The starting design is a nanobody of 114 residues, modelled against a bacterial L,D-transpeptidase. Its structures and the effects of every swap come from prediction, and real binding may differ.

Target sequence: MGFLKDVIDKSYSKRVLFVNKKDQRLRLISQGKVYGEFYVTTARSGQTTISCDCKVGGKFRNIVLRGISRSYAKPVSYWIETTKYSYLFGVHDASWRKNFGTHRFLEDGSLGCINMHLKDIITVYNFVSPGDWFIIR

Starting nanobody, numbered sequentially rather than by an antibody scheme: DVQLQESGGGLVQAGGSLRLSCAASGSTSSIEYMGWWRQAPGKEREFVARISTLGFEMLADSVKGRFTISIDSAENTLALQMNRLKPEDTAVYYCFAYTTTEYWGQGTQVTVSS

Structure prediction before any mutation:
Amino acid sequence: MGFLKDVIDKSYSKRVLFVNKKDQRLRLISQGKVYGEFYVTTARSGQTTISCDCKVGGKFRNIVLRGISRSYAKPVSYWIETTKYSYLFGVHDASWRKNFGTHRFLEDGSLGCINMHLKDIITVYNFVSPGDWFIIR
Amino acid sequence: DVQLQESGGGLVQAGGSLRLSCAASGSTSSIEYMGWWRQAPGKEREFVARISTLGFEMLADSVKGRFTISIDSAENTLALQMNRLKPEDTAVYYCFAYTTTEYWGQGTQVTVSS
């Protein structure tokens, strides 16, 4: 397993959404079992995806992000955030991104958000509820 | 403690425009973002738009290209410019602000006649 004992222990109280920035994976964990493992892309060099032991906050569908690029609005179909730091980042699909989970994320990664393929975030979105564990390390 | 007061609602014909404002008062320095939700009769409250203190915006796809959210930095006033209004935009529009909790205004009615 690619995560710490304390993350497994938390999964016995509520579902866990666990993002590991070192291996660029998001894992869904409940009752000590992994229900899914997905590629992500986190922040590039010079930017930060915040680490936190947080809770799932808001979940949104069909939104547009602006402010990252003044030339374009970025439509996303799914958005999941923590109860903290929602003003800085979220987990979302990234139709502009071809590959996820690569070692190249330091060169071409995000500005702070956690990017996922659309097919994968659908599963994640349907698995988690507000108040579940949202751990980013 | 944050208090929010909306203004600018009213009756407008389809295709028209309205500008909503939301004045924030109280402990406003702790606000992380402000935004708008709306609720039509018999429906759940739905997200419209928000803007963070860093300038990151999020809008519902259904209002993209028609609604613009902004903050007047001098007056701590959130605005929502609503253009090309449709009857389905009819709702009570609520200002909200987030610190570590959610603060909500009383709402302002927007009615778009066909």

The nanobody sits side-on, using CDR2 and the neighbouring framework. Its Glu57, Leu59 and Asp61 form backbone hydrogen bonds with target Arg66, Val64 and Asn62, running along a strand edge. Binder Trp37, Phe47 and Met58 cover a hydrophobic patch made of target Phe60, Ile63, Leu65 and Trp79, while binder Phe56 rests on target Gly67.

Binder Arg50 forms a salt bridge with target Glu81, and binder Glu57 forms one with target Arg66. Binder Glu32, Tyr33 and Ser52 gather around target Tyr87, and Tyr98 in CDR3 reaches the backbone of target Thr83. Each step changes the baseline, meaning the best design so far, and is judged against it.

The first step combines Ser52Phe in CDR2 with Tyr98Met in CDR3, and predicted affinity decreases sharply. Ser52 lies against target Tyr87, and Tyr98 hydrogen-bonds to the backbone of target Thr83. The variant has no reliable placement, so its contacts are unknown. A phenyl ring may crowd the space a serine fills, but either swap could be responsible.

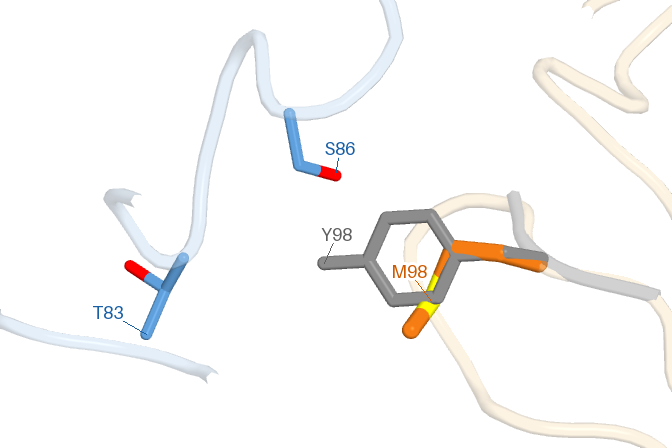
Tyr98Met near target Thr83 and Ser86, with the variant laid onto the earlier pose; in close-ups the old side chain is gray, the new one orange and the target's residues blue. Here and below, any dashes link polar atoms that lie close in one sampled model; the text goes by what most predictions agree on, which may be fewer bonds.

Leu59Thr in CDR2, together with Tyr98Phe, is predicted to bind better. Position 59 keeps its backbone hydrogen bond to target Val64, while Phe98, lacking a hydroxyl, only grazes target Thr83. The contacts show no obvious gain, though threonine's preference for extended strands may suit the pairing. Both swaps enter the baseline.

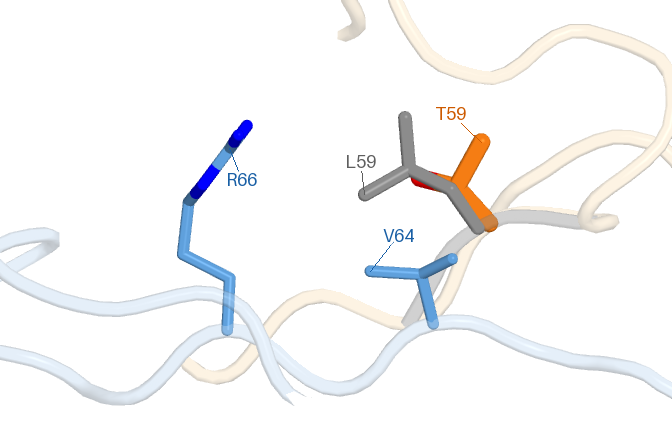
Leu59Thr beside target Val64 and Arg66.

Phe56Trp and Met58Leu, both in CDR2, are predicted to be very harmful together. In this baseline Phe56 lies against target Leu65, Arg66 and Trp79, and Met58 spans target Phe60, Ile63, Leu65 and Trp79. The variant cannot be placed with confidence. A larger ring and a shorter, branched chain could each upset the fit on this shared surface.

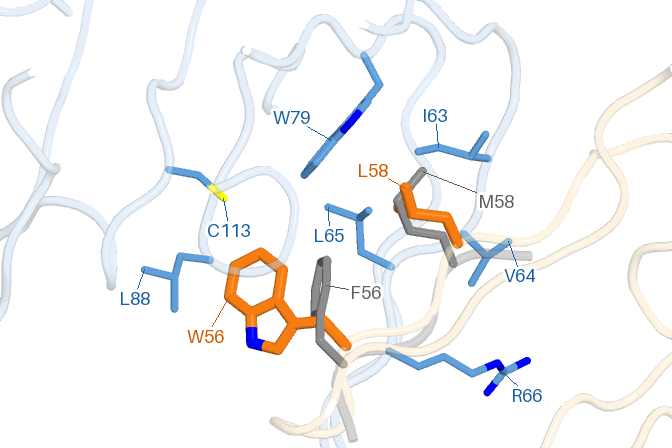
Phe56Trp and Met58Leu among target Ile63, Leu65, Arg66 and Trp79.

With Gly55Ser in CDR2 and Phe98Lys, predicted affinity increases. Ser55, like the glycine, brushes target Arg66, Gly67 and Ile68, though it no longer approaches target Arg70. Lys98 stays in faint contact with target Thr83, and the salt bridge from binder Glu57 to target Arg66 disappears. These contacts do not explain the gain, and neither swap can claim it alone. Both are carried forward.

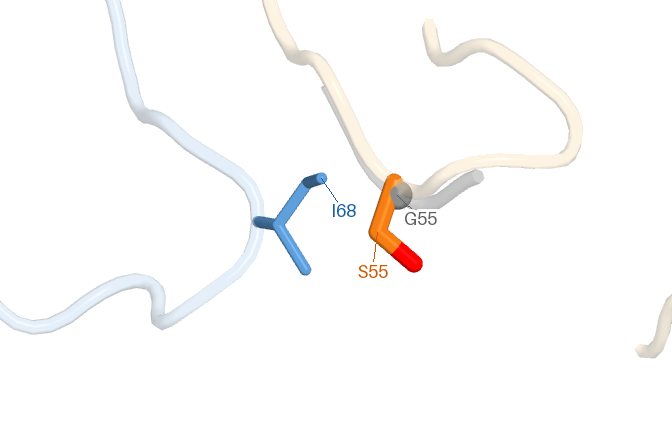
Gly55Ser next to target Ile68.

Phe56Val on its own is predicted to bind much worse. The phenylalanine now nestles against target Leu65, Trp79 and Tyr87, whereas valine meets only target Arg66 and Gly67 on the strand. Being hydrophobic is apparently not enough: the side chain seems to need the reach and flat face of a ring.

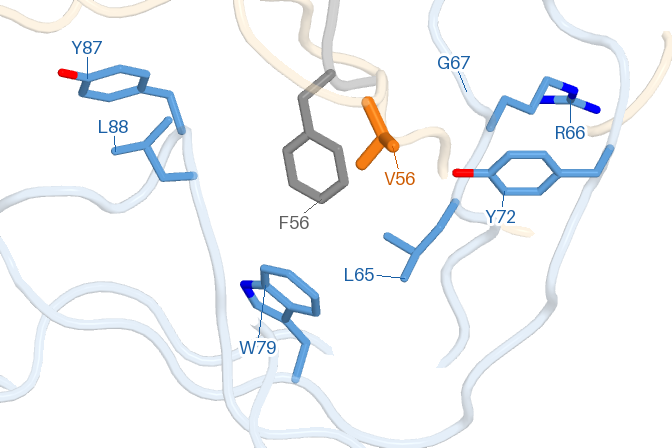
Phe56Val with target Leu65, Arg66, Gly67, Trp79 and Tyr87.

The next step pairs Tyr33Phe in CDR1 with Ser52Arg, and predicted affinity falls steeply. Tyr33 makes only glancing contact with target Glu81, Ser86 and Tyr87 in this baseline, while Ser52 sits directly against that tyrosine. No dependable pose emerges for the variant. The long, charged arginine is the more drastic change and the likelier culprit, although the pairing leaves this open.

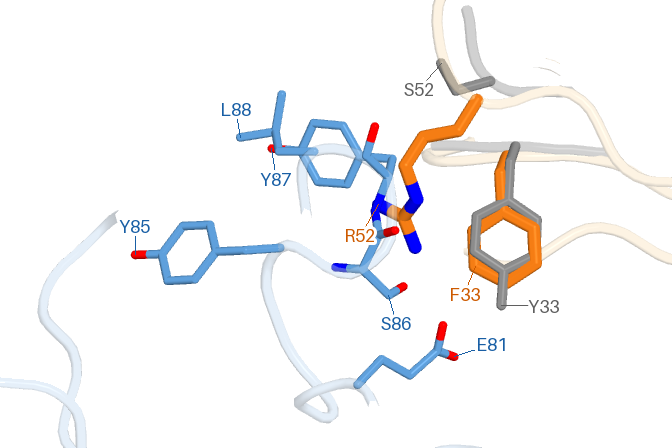
Ser52Arg and Tyr33Phe near target Glu81, Ser86 and Tyr87, with the variant laid onto the earlier pose.

Combining Tyr33Phe with Phe56Asn is predicted to be strongly harmful. Phe33 still skims target Ser86 and Tyr87. Asn56 finds a hydrogen bond to the backbone of target Ile68, but gives up the ring's contacts with target Leu65, Trp79 and Tyr87. As with valine, that loss is the probable cause, and a polar bond seems poor compensation for buried hydrophobic surface.

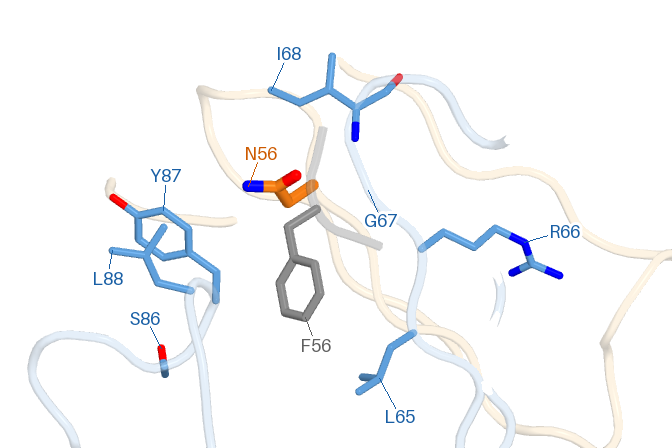
Phe56Asn with target Leu65, Ile68 and Tyr87.

Thr59Leu restores the starting residue, and the design is predicted to bind worse. Both residues make the same backbone hydrogen bond with target Val64, so the contacts do not separate them. This lone swap does show that threonine is favored here, perhaps because its beta-branched side chain steadies the strand shape.

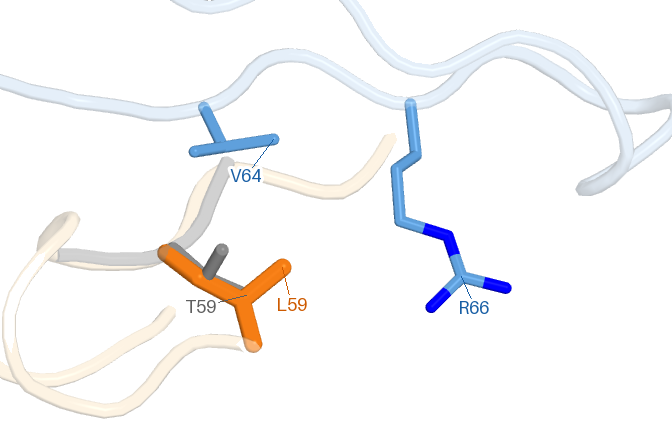
Thr59Leu beside target Val64 and Arg66.

Predicted affinity decreases with Ser55Trp. The large indole makes no more than the serine's light contacts with target Arg66, Gly67 and Ile68, so its bulk appears to buy nothing. The salt bridge between binder Glu57 and target Arg66 returns, but that is not enough to make this a better design.

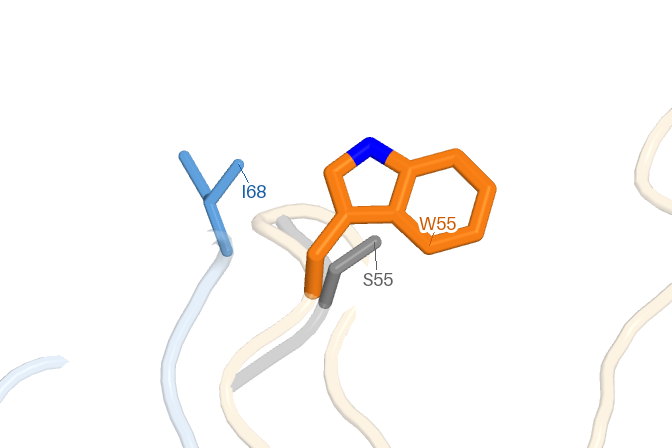
Ser55Trp next to target Ile68.

Ile51Val and Ser52Trp, neighbours in CDR2, give a design predicted to bind far worse. Ile51 hardly reaches target Arg70, while Ser52 is up against target Tyr87, and the variant's position is too uncertain to read contacts from. Trimming the isoleucine is a modest change, so suspicion again falls on added bulk at position 52.

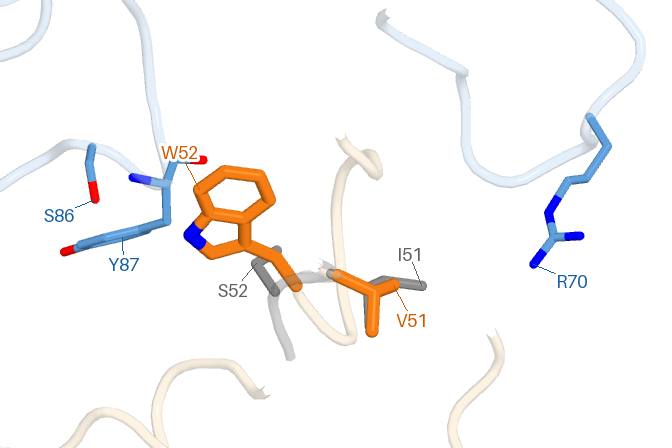
Ser52Trp and Ile51Val with target Arg70, Ser86 and Tyr87.

Making Ser55Leu and Phe56Ile together lowers predicted affinity greatly. Leu55 settles against target Ile68 more firmly than serine does. Ile56, however, loses target Leu65 and Trp79 and only brushes target Arg66 and Tyr87, and binder Leu54 also loses its hold on that tyrosine. The extra contact on the loop does not appear to make up for the missing ring.

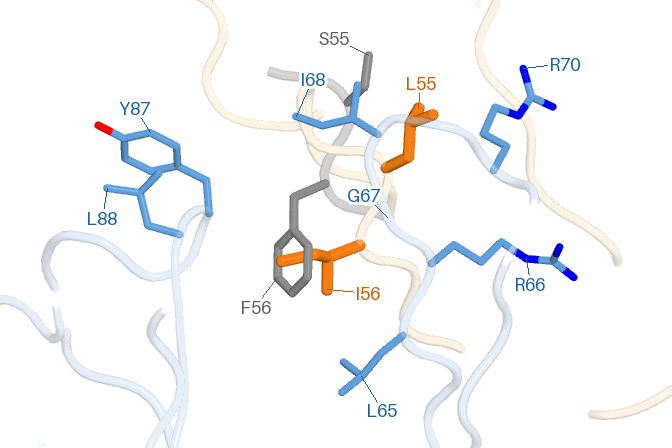
Phe56Ile and Ser55Leu with target Leu65, Arg66, Ile68 and Tyr87.

The single swap Ile51Gln is predicted to be helpful, and it joins the baseline. Isoleucine has a faint contact with target Arg70, and glutamine has no consistent contact with the target at all. The benefit therefore looks indirect, perhaps a change in how CDR2 sits. Binder Phe56 now also reaches target Phe89, and in this model binder Ser55 hydrogen-bonds to the backbones of target Ile68 and Tyr87.

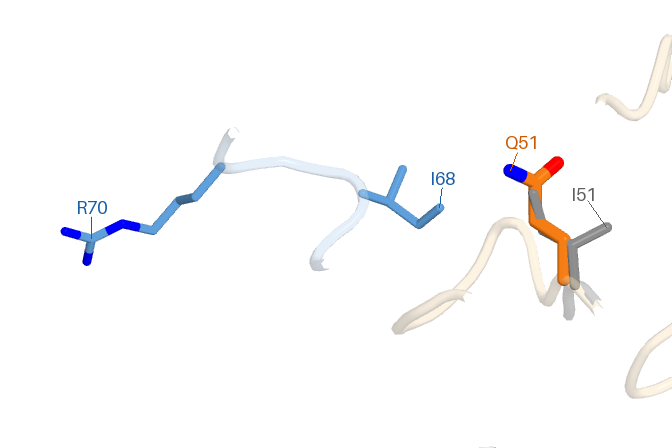
Ile51Gln near target Ile68 and Arg70.

Tyr33Ala with Leu54Glu in CDR2 is predicted to bind much worse. Ala33 retains a light touch on target Tyr87 but none on target Glu81 or Ser86. Leu54 lies snugly against that tyrosine, whereas Glu54 merely skims it and target Ile68. Binder Ser52 gains a hydrogen bond to the tyrosine's backbone, yet the loss of nonpolar cover around the ring, from either swap or both, plausibly matters more.

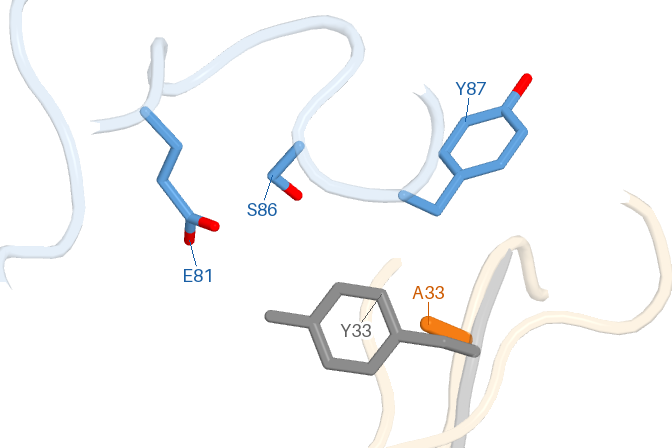
Tyr33Ala with target Glu81, Ser86 and Tyr87.

For Met58Ile, predicted affinity decreases. Isoleucine keeps the contacts with target Ile63 and Trp79 but drops those with target Phe60 and Leu65, and binder Ser55 comes away from target Leu88. Methionine's long, flexible chain probably spreads across this patch in a way that a shorter, branched one cannot.

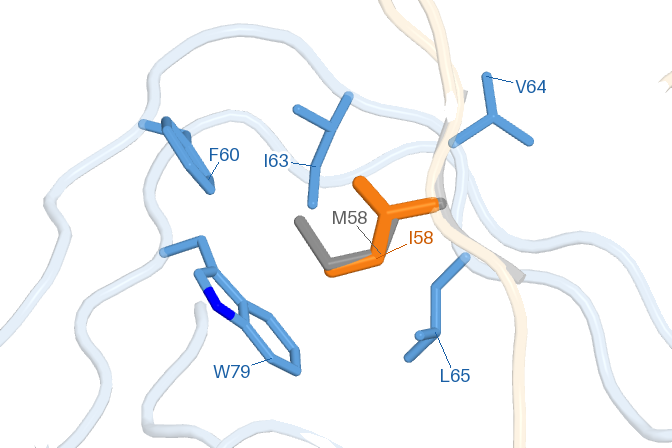
Met58Ile among target Phe60, Ile63, Leu65 and Trp79.

Arg50Lys in CDR2, paired with Ser52Leu, is predicted to be highly harmful. Arg50 both forms a salt bridge with target Glu81 and hydrogen-bonds to the backbone of target Ser86, while Ser52 abuts target Tyr87. The prediction does not settle on a pose for the variant. Lysine keeps the charge but may be unable to serve both partners as a guanidinium group can, and leucine again enlarges position 52.

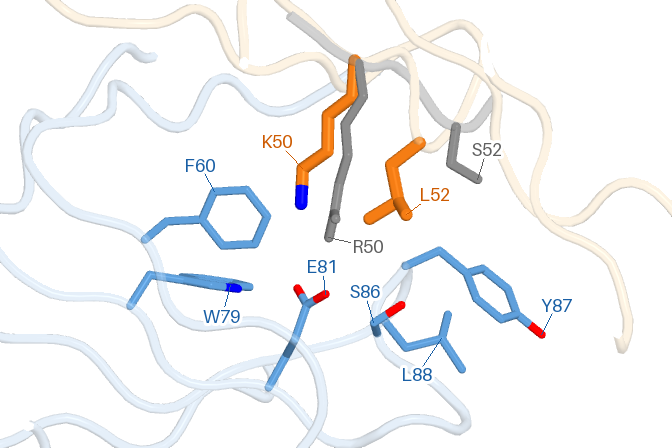
Arg50Lys and Ser52Leu near target Glu81, Ser86 and Tyr87, with the variant laid onto the earlier pose.

With Ser52Glu and Ser55Ala, the design is predicted to bind far worse, and its placement is unreliable. In the baseline, Ser55 touches target Leu88 and bonds to the backbones of target Ile68 and Tyr87. Alanine would remove its hydroxyl, while glutamate would put a larger, charged group against target Tyr87. Either could account for the result.

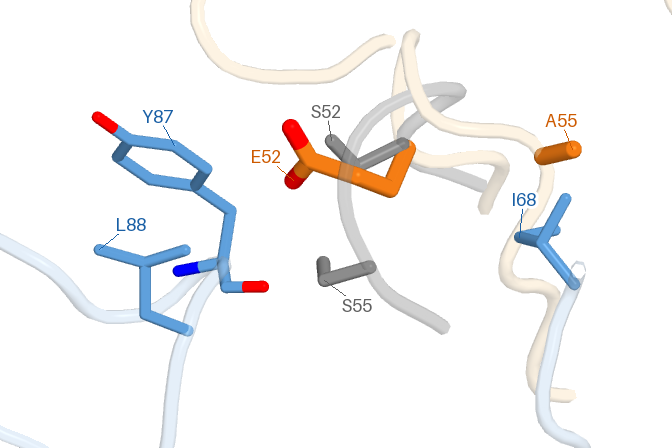
Ser55Ala and Ser52Glu with target Ile68, Tyr87 and Leu88, with the variant laid onto the earlier pose.

Phe56Gly brings a large drop in predicted affinity. The baseline's ring is enclosed by target Leu65, Trp79, Tyr87, Leu88 and Phe89, and without it no credible pose is found. Glycine would leave that pocket empty and loosen the backbone, which supports reading Phe56 as an anchor.

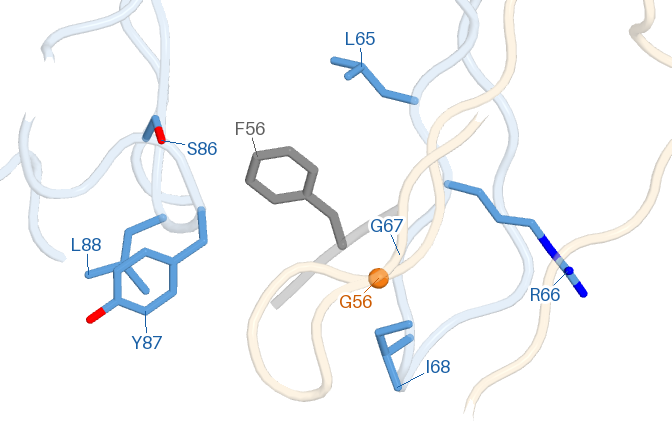
Phe56Gly near target Leu65, Tyr87 and Leu88, with the variant laid onto the earlier pose.

Phe56Tyr is predicted to bind worse, though the loss is smaller than with glycine. Tyrosine keeps target Trp79 and Leu88 but loses target Leu65, Tyr87 and Phe89. The ring seems to preserve part of the fit, while the added hydroxyl may be too bulky or too polar for the pocket.

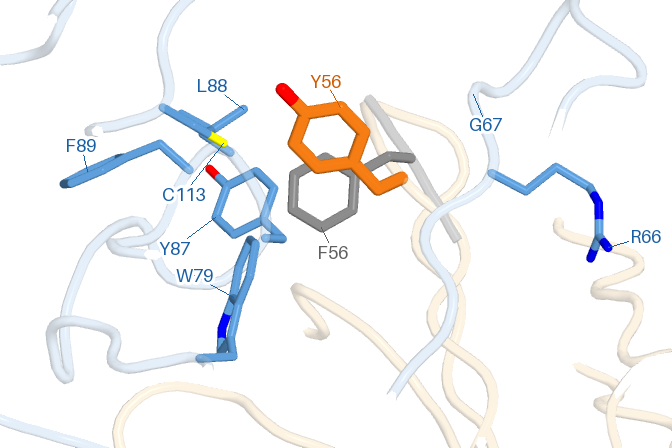
Phe56Tyr with target Trp79, Tyr87, Leu88 and Phe89.

The best design overall is the baseline reached with Ile51Gln, which also carries Gly55Ser, Leu59Thr and Tyr98Lys relative to the start. It is predicted to bind far better than the starting nanobody, and its interface is modelled with confidence.

Final sequence: DVQLQESGGGLVQAGGSLRLSCAASGSTSSIEYMGWWRQAPGKEREFVARQSTLSFEMTADSVKGRFTISIDSAENTLALQMNRLKPEDTAVYYCFAKTTTEYWGQGTQVTVSS

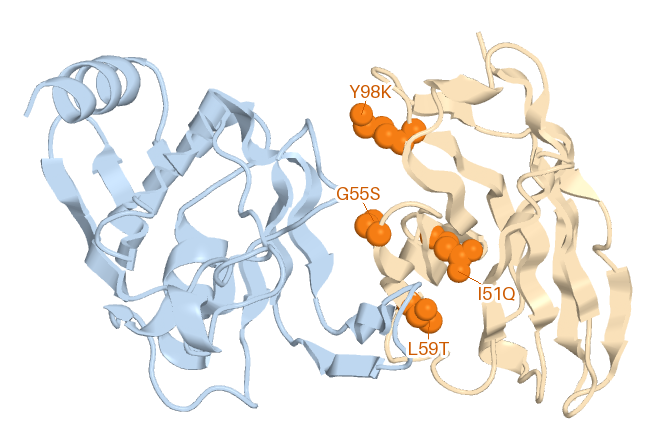
The whole final complex, with the target pale blue, the binder pale orange and the side chains that differ from the start as orange spheres.

Against this target, the predictions favor a binder that pairs with the exposed strand and fills the hydrophobic surface beside it. Binder positions 57, 59 and 61 supply backbone bonds to target Arg66, Val64 and Asn62, with threonine preferred to leucine at 59. Position 56 wants phenylalanine for the pocket lined by target Leu65, Trp79, Tyr87, Leu88 and Phe89. Position 58 does best with methionine, which works alongside binder Trp37 and Phe47 over target Phe60 and Ile63.

Around the target's Tyr87, the favored binder has a small Ser52, a nonpolar Leu54 and a hydrogen-bonding Ser55, with Arg50 tying down target Glu81 and Ser86. The evidence for 50, 52 and 54 comes only from paired swaps. Glutamine is favored over isoleucine at 51 despite making no lasting contact, and position 98 can do without its original hydrogen bond.

The predictions argue against smaller, larger or more polar replacements at 56, branched chains at 58, bulk at 55 and probably anything larger than serine at 52. They also caution against chasing an extra hydrogen bond or salt bridge at the expense of close hydrophobic fit.